# Editing an antibody Fv against a Rieske protein

An arginine in a surface loop, with an aspartate close by on either side, was the most distinctive residue of this site on the Rieske (2Fe-2S) protein from Sphingomonadales. The binder was an antibody Fv. All structures and outcomes described here were computed, so they are plausible predictions that no measurement has checked.

Target sequence: MIKDAETVKIAVAPLTDIPENGTRTFALHGKSVLVARTPAGVFAIENRCSHALQALEGGKLKGFHIFCPAHGVRFDMRDGSAMGRLTKLPINVWDVEIIDGVIHIGIDVE

Starting Fv: VH: EVQLVESGGGLVQPGGSLRLSCAASGFTLSKHYIHWVRQAPGKGLEWVGWIIQSQGLTDYADSVKGRFTISADTSKNTAYLQMNSLRAEDTAVYYCAREASAFDYWGQGTLVTVSS VL: DIQMTQSPSSLSASVGDRVTITCRASQDIDDIVAWYQQKPGKAPKLLIYSADNLKSGVPSRFSGSGSGTDFTLTISSLQPEDFATYYCQQEYDYPLTFGQGTKVEIK

This is the structural model for those sequences.
């Protein structure tokens, strides 16, 4: 339960630092944030599958979906929702904005 | 409450241009995927394209690519569909819709008629 | 592109009947299917997302099922207000595509 969370917008990296159809992980305010880049957009998600509790880094990307490497659980990177039947537990996602070619992430801080 | 309201439809000649507006209220438009979907009279639904303004990205169906442009003005919380080189087959009711879990909110639609 | 094929194209049924509409995807799309209801002169309304999740406020007589390539929308007891056209839609990959629609007429 988040009681006093505030959101700050942080400039993280140039968009070009993220491989096309790939990911890069950042440590932001104590969170492991996976940034994914696909033709459907740029997404900032929790780097932890809610089903397997393993890193999502290395998972397959398809549009706005990422597949957990362990059991193939699929998450919608736009809102964190789990798809299919293996879990209903979502993952955290954060707002992404691209300003002058730089990725900004709206991240919760205490 | 979430609302989307389209405007700007009307009668236009082939080869002409028209700009539709999609005014959003009850949410921040620039943070959501906003889609345009059209429906020719008596026909089914056809996806036209989308915008995610906070990332500066758009995509389009092949049938309109190069002729239609989707944009947004965050200060007005409004998306636009600029339609150029219009053809008779572009005649349709044009809806804007917000995507979350599927298209959860739609506007009422605006009719575009392309006829000489 | 992913094609969505609905059947039947139209049907007539009586109040109280169980109505089933099917939708087939041209490839495996997991459970990423939505169903919409559209009444004449109105915008579509979302009924079901992710194949079997009922949107808040939609009557419980509506249900969805399926995964992979075959999906169904069921109306357990048809009501007069259910006269409409129903569309399935895949949200698995762009371009997003809709089925051609199923017109339900009440007799």
């Amino acid at each position: 339960m988040i009681k006093d969370a505030e959101t700050v917008k942080i400039a993280v990296a140039p968009l070009t630092d993220i491989p096309e159809n790939g990911t890069r992980t950042f440590a932001l305010h104590g969170k492991s944030v996976l940034v994914a880049r696909t033709p459907a957009g740029v997404f900032a998600i929790e780097n932890r599958c809610s089903h397997a509790l393993q890193a999502l880094e290395g998972g397959k990307l398809k549009g706005f979906h990422i597949f957990c490497p362990a059991h193939g659980v699929r998450f919608d990177m736009r809102d964190g929702s789990a798809m299919g039947r293996l879990t209903k537990l979502p993952i955290n996602v954060w707002d992404v904005e691209i300003i002058d070619g730089v990725i900004h992430i709206g991240i919760d801080v205490e | 409450e979430v609302q989307l309201v389209e405007s700007g439809g009307g009668l236009v000649q082939p080869g002409g241009s028209l700009r539709l507006s999609c005014a959003a209220s009850g949410f921040t438009l620039s943070k959501h995927y906003i889609h345009w979907v059209r429906q020719a009279p008596g026909k089914g639904l056809e996806w036209v394209g989308w915008i995610i303004q906070s990332q500066g990205l758009t995509d389009y169906a092949d049938s309109v690519k190069g002729r239609f442009t989707i944009s947004a003005d965050t200060s007005k919380n409004t998306a636009y569909l600029q339609m150029n080189s219009l053809r008779a087959e572009d005649t349709a009711v044009y809806y804007c819709a917000r995507e979350a879990s599927a298209f959860d909110y739609w506007g009422q639609g605006t009719l575009v008629t392309v006829s000489s | 592109d992913i094609q969505m094929t609905q059947s039947p194209s139209s049907l007539s049924a009586s109040v109280g009947d169980r109505v089933t509409i099917t939708c087939r995807a041209s490839q495996d799309i997991d459970d990423i299917v939505a169903w919409y209801q559209q009444k004449p002169g109105k915008a579509p309304k979302l009924l079901i997302y992710s194949a079997d999740n009922l949107k808040s406020g939609v009557p419980s007589r509506f249900s969805g099922s399926g995964s992979g390539t075959d999906f169904t929308l069921t109306i357990s007891s048809l009501q007069p207000e259910d006269f409409a056209t129903y569309y399935c839609q895949q949200e698995y990959d762009y371009p997003l595509t809709f089925g051609q629609g199923t017109k339900v007429e009440i007799k």

Numbering runs sequentially along each chain rather than by an antibody scheme. Binder residues are labelled heavy or light, and all others belong to the target. Each round tested an edit on the baseline, meaning the best design up to that point.

## Round 1: light D93L

Light D93L put leucine in place of a CDR-L3 aspartate that lay against target Lys62 and formed a salt bridge with it. With this edit, recognition of the target was predicted to deteriorate, and the starting design remained the baseline.

The complex could not be modelled with confidence, leaving the new contacts unknown. Leucine cannot pair with a positive charge, so loss of the salt bridge was the likely cause.

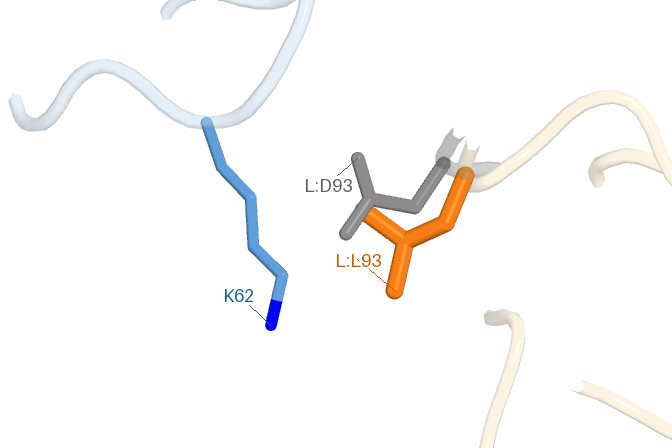
Light D93L beside target Lys62, with the old side chain in gray, the new one in orange and the target in blue. In every panel, a dashed line is a polar contact in that particular model; the text counts only contacts that most of the models share.

## Round 2: light D31E

Light Asp31, in CDR-L1, made a salt bridge with target Arg74 and a hydrogen bond to the backbone of Gly84. Light D31E, applied to this binder, yielded a looser predicted binder and was dropped.

No reliable structure emerged. Glutamate keeps the charge but carries it one carbon farther out, which may have made it hard to satisfy both partners at once.

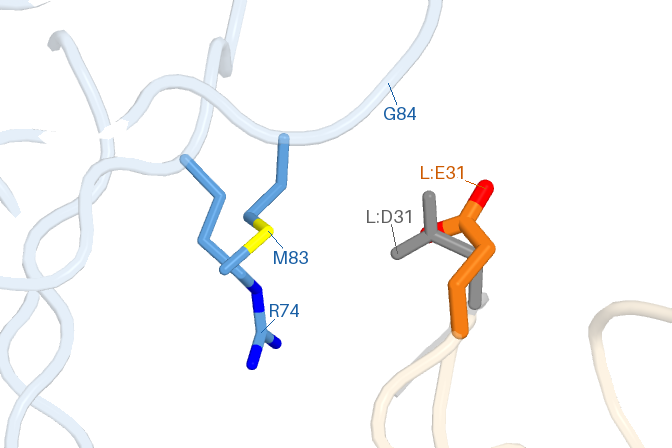
Light D31E with target Arg74, Met83 and Gly84.

## Round 3: heavy E99I

Heavy E99I gave CDR-H3 an isoleucine where glutamate had rested on target Arg78 and paired with its charge. Carrying this edit, the binder was expected to attach far more firmly, and it became the baseline.

Heavy Ile99 hydrogen-bonded to Arg78 through its own backbone. Heavy Ala100 settled against Arg78 and Asp79, and heavy Lys31 against Asp95. Since Asp76 and Asp79 flank the arginine, the glutamate may have paid more in repulsion and lost hydration than its salt bridge returned.

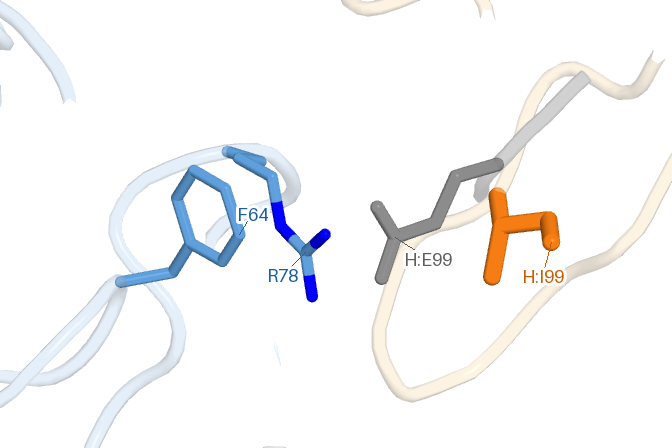
Heavy E99I with target Phe64 and Arg78.

## Round 4: heavy S101A

Heavy S101A removed a CDR-H3 hydroxyl that hydrogen-bonded to target Asp76. The serine also touched Asp76 and Met83, while its backbone bonded to Asp76 and Asp79. Per the model, binding moved downward from the baseline, so the serine stayed.

Alanine kept only the backbone bond and packing with Asp76. The lost contacts probably mattered in this version of the interface, as hydrogen-bond donors suit a cluster of carboxylates.

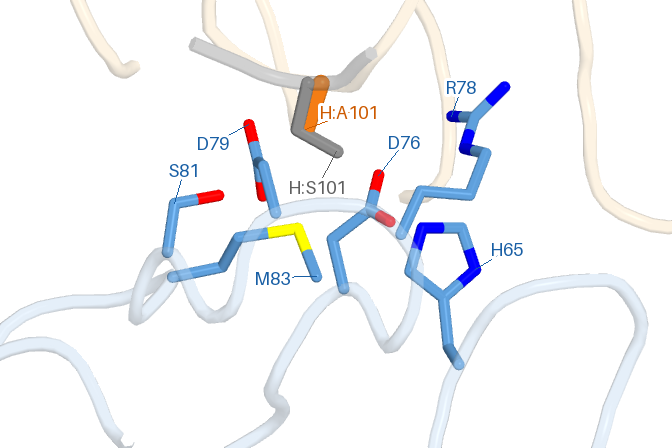
Heavy S101A among target His65, Asp76, Asp79 and Met83.

## Round 5: heavy S101D

Heavy S101D placed a carboxylate at the same position, where serine engaged target Asp76, Asp79 and Met83. Relative to the baseline, the edit seemed in the model to strongly disfavor complex formation, and it was discarded.

The binder's placement was too uncertain to read contacts from. Repulsion was the natural inference, because an acid now faced the target's aspartates. That would also explain why it cost more than alanine.

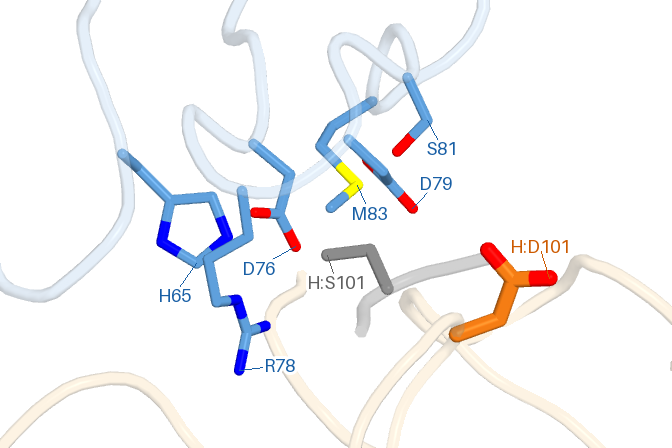
Heavy S101D among target Asp76, Arg78, Asp79 and Ser81.

## Round 6: light P95R

Light P95R introduced arginine at a CDR-L3 proline that had no consistent contact with the target. Predicted binding went up, and the edit joined heavy E99I in the baseline.

The arginine made no lasting contact either, but the interface shifted. Light Asp30 gained a salt bridge with Lys62, light Ile32 moved from Arg74 to Lys62, and light Tyr94 reached Thr38. Light Tyr92 left Lys62, and heavy Ile99 lost its backbone bond to Arg78. Replacing the rigid proline may have let the loops settle differently, though the contacts gave no direct explanation.

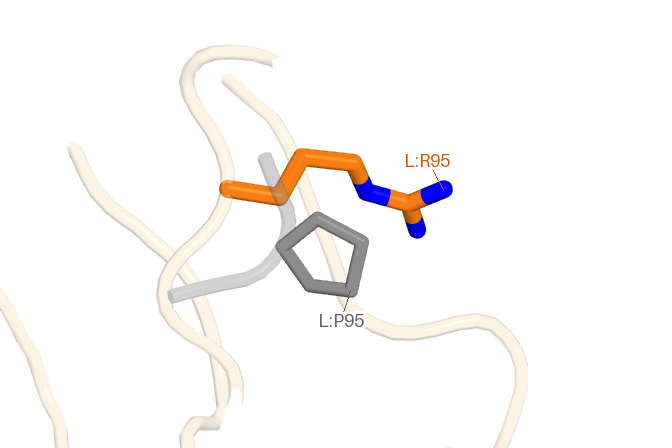
Light P95R, with no target residue near enough to be drawn.

## Round 7: light E91D

Light E91D shortened a CDR-L3 glutamate that touched target Phe64 and formed a salt bridge with Arg78, close to the like charge of Asp76. Recognition was predicted to continue essentially unaltered, and the baseline stood.

Aspartate kept both contacts and no longer sat near Asp76, while light Ser50 lost a hydrogen bond to Arg74. A small relief and a small loss may have cancelled.

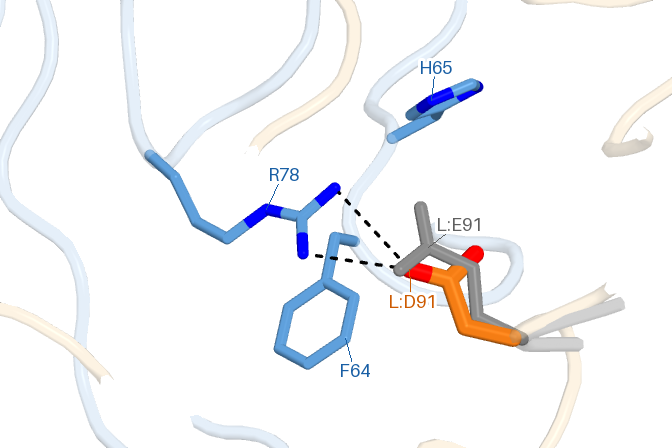
Light E91D with target Phe64, His65 and Arg78.

## Round 8: light Y49F

Light Y49F took the hydroxyl off a framework tyrosine that leaned on target Met83. It yielded a binder modelled as roughly equivalent to the baseline and was not kept.

Phenylalanine still lay against Met83, suggesting that the hydroxyl had added little.

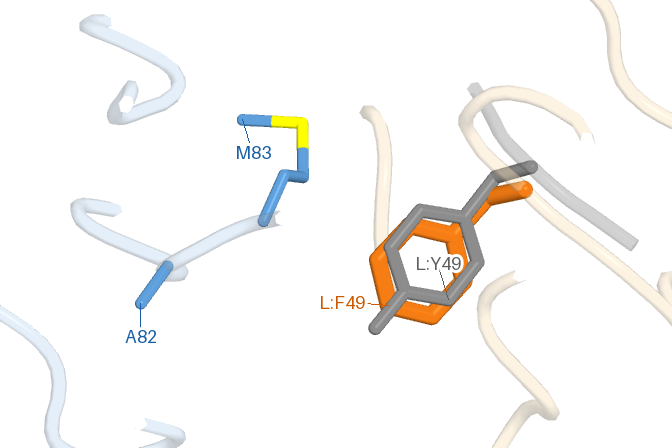
Light Y49F beside target Ala82 and Met83.

## Round 9: light D31Y

Light D31Y swapped in an aromatic ring for the aspartate paired with target Arg74. Carrying it, the binder was expected to attach about as firmly as before, so the baseline was unchanged.

Tyrosine lay against Arg74, and a ring on a guanidinium group can plausibly substitute for a salt bridge. The aspartate had also lost its Gly84 bond by this stage, so there may have been less to disturb than in round 2.

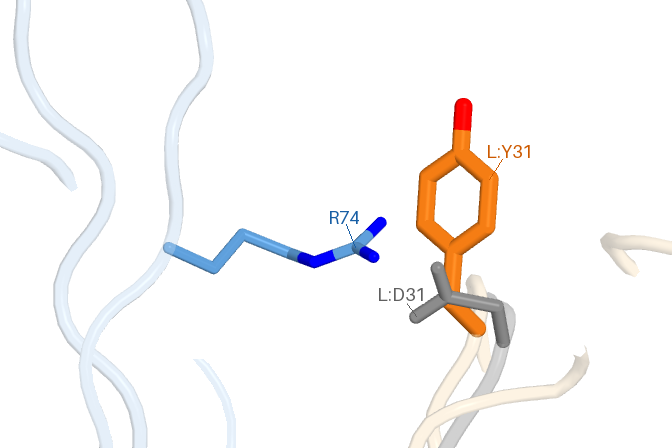
Light D31Y beside target Arg74.

## Round 10: heavy S101A

Heavy S101A was tried again, now alongside light P95R. Here the serine hydrogen-bonded to target His65 and Asp76, and also met Asp76 through packing and a backbone bond. Per the model, binding moved neither up nor down to any clear degree, and serine was retained.

Alanine again kept the packing and backbone bond, while light Ser50 lost its bond to Arg74. Unlike in round 4, the serine had no Asp79 or Met83 contact to forfeit, which may explain why the same edit fared differently.

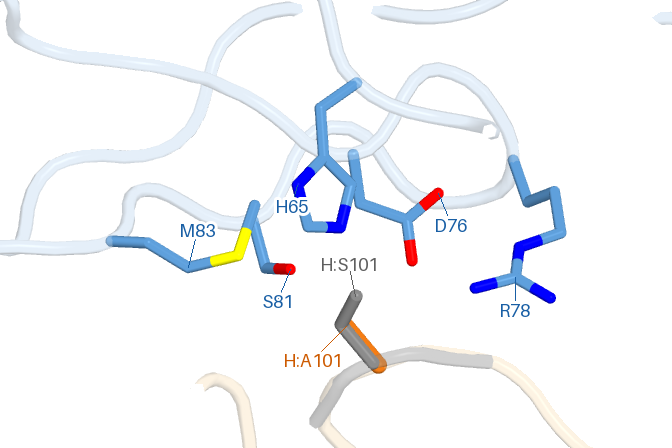
Heavy S101A among target His65, Asp76, Arg78 and Met83.

## Round 11: heavy F103L

Heavy F103L put leucine in place of a CDR-H3 ring that rested on target Asp79. The edit seemed to leave modelled complex formation unaffected and was not adopted.

Leucine only grazed Asp79. Heavy Ala100 lost contact with Asp79, light Ile32 with His65, and light Ser50 with Arg74, while heavy Ser101 gained a hydrogen bond to Arg78. Perhaps that bond compensated, or the lost contacts were worth little.

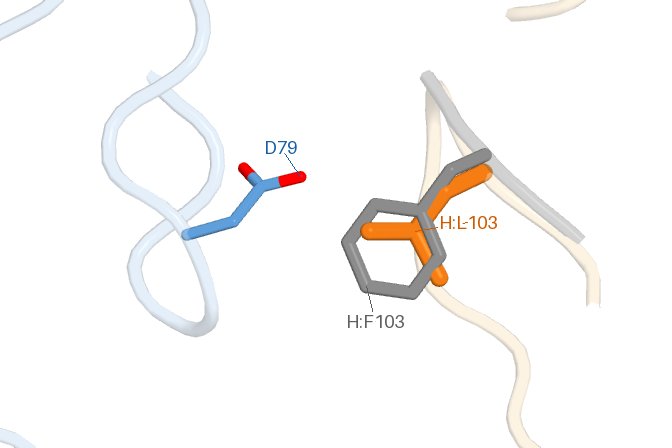
Heavy F103L beside target Asp79.

## Round 12: light I32P

Light I32P introduced proline into CDR-L1, where isoleucine touched target Lys62 and His65. Predicted binding stayed put, as did the baseline.

Proline just brushed His65, and the bond from light Ser50 to Arg74 disappeared. The isoleucine's packing apparently contributed little, unless a stiffer loop made up for it.

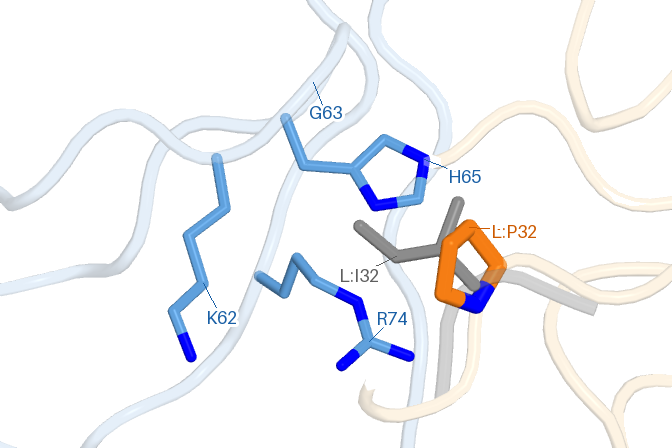
Light I32P with target Lys62, Gly63, His65 and Arg74.

## Round 13: heavy A100R

Heavy A100R added a long, positive side chain where alanine lay against target Arg78 and Asp79. With the edit made, computed recognition continued much as before, and the alanine stayed.

Arginine kept both contacts and formed a salt bridge with Asp79. Heavy Ile99 regained its backbone bond to Arg78, but heavy Phe103 parted from Asp79. The nearby positive charge of Arg78, or the cost of ordering a flexible side chain, may have offset the new pairing.

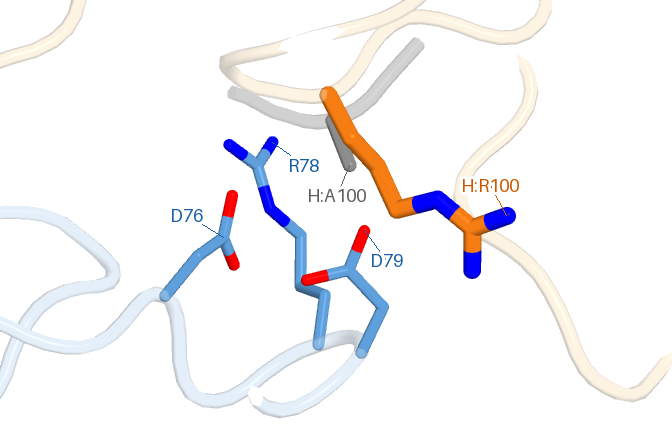
Heavy A100R with target Asp76, Arg78 and Asp79.

## Round 14: heavy Q55Y

Heavy Gln55, in CDR-H2, hydrogen-bonded to the backbone of target Val42 and nestled against Val42 and Ile98. Heavy Q55Y yielded a looser binder in the prediction and was rejected.

Tyrosine preserved the bond and touched Gly41, Val42 and Val96, while heavy Leu57 reached Ala40. However, the tyrosine missed Ile98, and heavy Ser54 lost its bond to the Val96 backbone and its contact with Glu97. The bulky ring probably pushed its neighbor out of position on that strand.

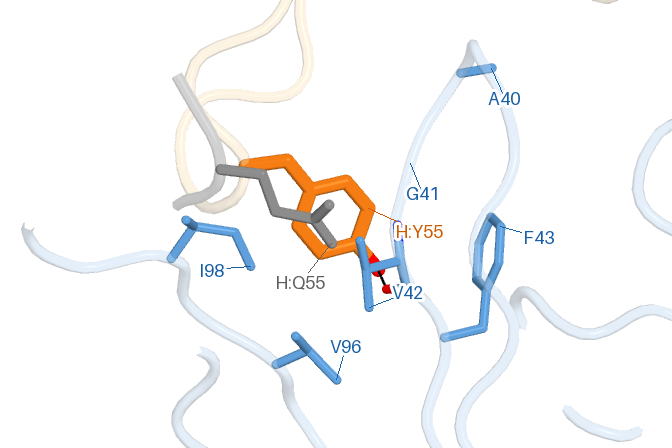
Heavy Q55Y among target Gly41, Val42, Val96 and Ile98.

## Round 15: light D30E

Light D30E lengthened the CDR-L1 acid that paired with target Lys62. Carrying it, the binder was predicted to attach with about equal firmness, and the edit was set aside.

Glutamate kept the salt bridge and added packing against Lys62. The flexible lysine could presumably accommodate either length.

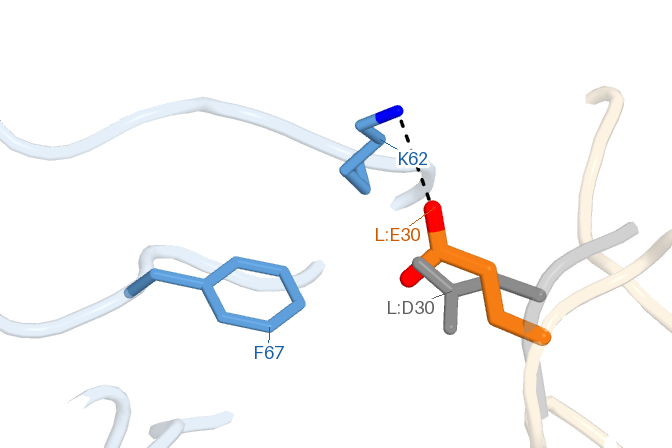
Light D30E with target Lys62 and Phe67.

## Round 16: light Y49N

Light Y49N replaced the framework ring on target Met83 with a small amide. Per the model, binding remained about level, and the baseline kept its tyrosine.

Asparagine scarcely reached Met83. Heavy Tyr33 gained packing on Ala40, and heavy Ser101 traded its His65 bond for a backbone bond to Asp79. Together with round 8, this suggested that neither the hydroxyl nor the ring was essential.

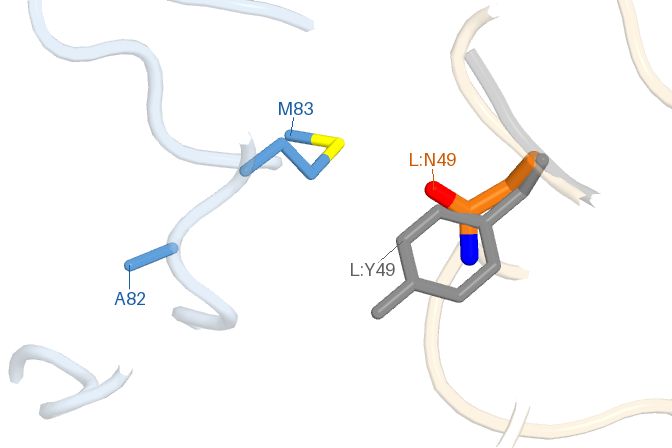
Light Y49N beside target Ala82 and Met83.

## Round 17: light D30F

Light D30F put a hydrophobic ring where aspartate formed a salt bridge with target Lys62. Relative to the baseline, predicted complex formation seemed unaffected, and the edit was not carried forward.

Phenylalanine found different partners in Phe67 and Arg74. Packing against an aromatic ring and an arginine likely repaid the lost charge pair.

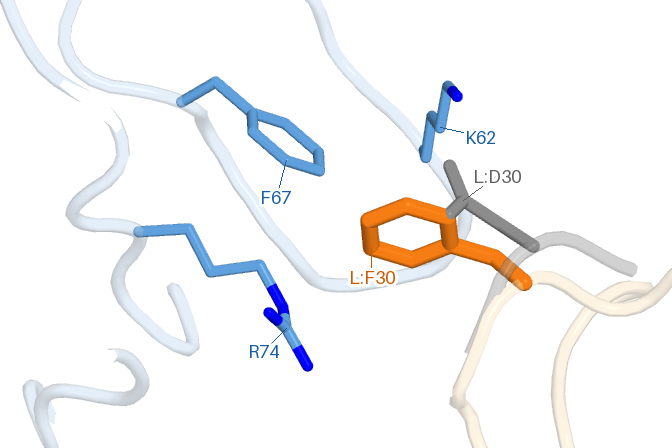
Light D30F with target Lys62, Phe67 and Arg74.

## Round 18: heavy Y33D

Heavy Y33D replaced a CDR-H1 tyrosine that lay against target Phe43, Phe64 and Arg78 and hydrogen-bonded to the backbone of Ala40. Computed binding went down, and the tyrosine was kept.

Aspartate made only glancing contact with Phe64 and Arg78, although heavy Ile99 recovered its backbone bond to Arg78. The short acid probably could neither cover the aromatic patch nor reach Ala40, despite a charge that complemented the arginine.

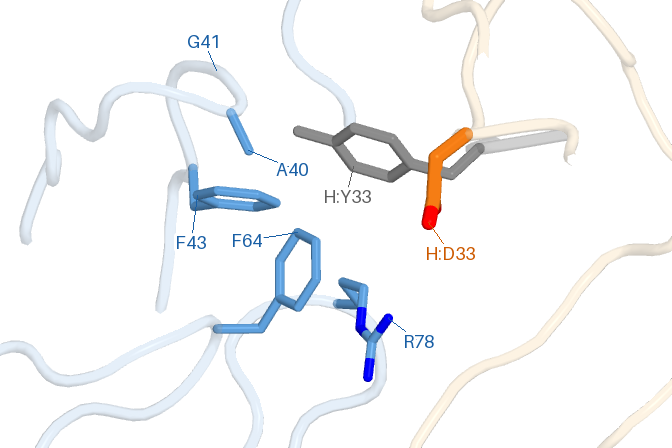
Heavy Y33D among target Ala40, Phe43, Phe64 and Arg78.

## The best design

The best design was heavy E99I/light P95R, which was predicted to bind far better than the starting Fv.

Final Fv: VH: EVQLVESGGGLVQPGGSLRLSCAASGFTLSKHYIHWVRQAPGKGLEWVGWIIQSQGLTDYADSVKGRFTISADTSKNTAYLQMNSLRAEDTAVYYCARIASAFDYWGQGTLVTVSS VL: DIQMTQSPSSLSASVGDRVTITCRASQDIDDIVAWYQQKPGKAPKLLIYSADNLKSGVPSRFSGSGSGTDFTLTISSLQPEDFATYYCQQEYDYRLTFGQGTKVEIK

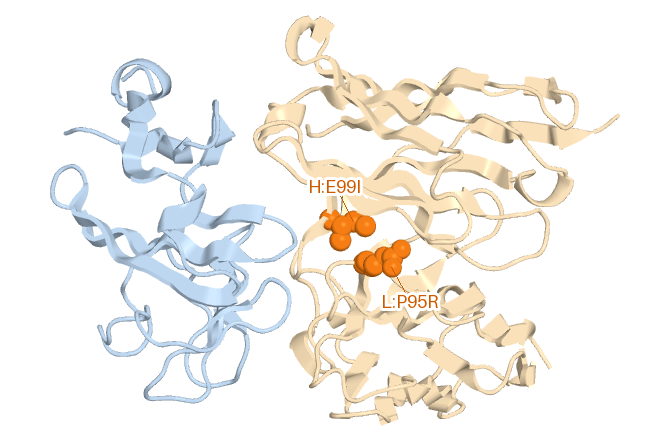
The whole final complex, with the target in pale blue, the binder in pale orange and the side chains of heavy Ile99 and light Arg95 as orange spheres.

## What this target wants from a binder

Around target Asp76, Arg78 and Asp79, the predictions favored uncharged CDR-H3 residues: isoleucine at heavy 99 and a small neutral side chain, most safely serine, at heavy 101. Light 91 supplied a charge partner for Arg78 with either acid. Arginine was preferred to proline at light 95, apparently for indirect reasons.

On the neighboring strands, the predictions favored heavy Tyr33 against Phe43 and the adjoining Phe64, with the slim, polar heavy Ser54 and heavy Gln55 bonding to target backbone. Heavy Lys31, heavy Trp50, light Asn53 and light Tyr94 also formed part of the final interface but were never varied.

Near Lys62 and Arg74, light 30 and light 31 each accepted aspartate or an aromatic ring on the final baseline. Light 32, light 49, heavy 100 and heavy 103 tolerated the edits tried without predicted gain.

The predictions argued against acids at heavy 33, heavy 99 and heavy 101, and against a bulky ring at heavy 55. They also disfavored light D93L and light D31E, although both were tested only on the starting design, and an edit's effect could change as the interface shifted.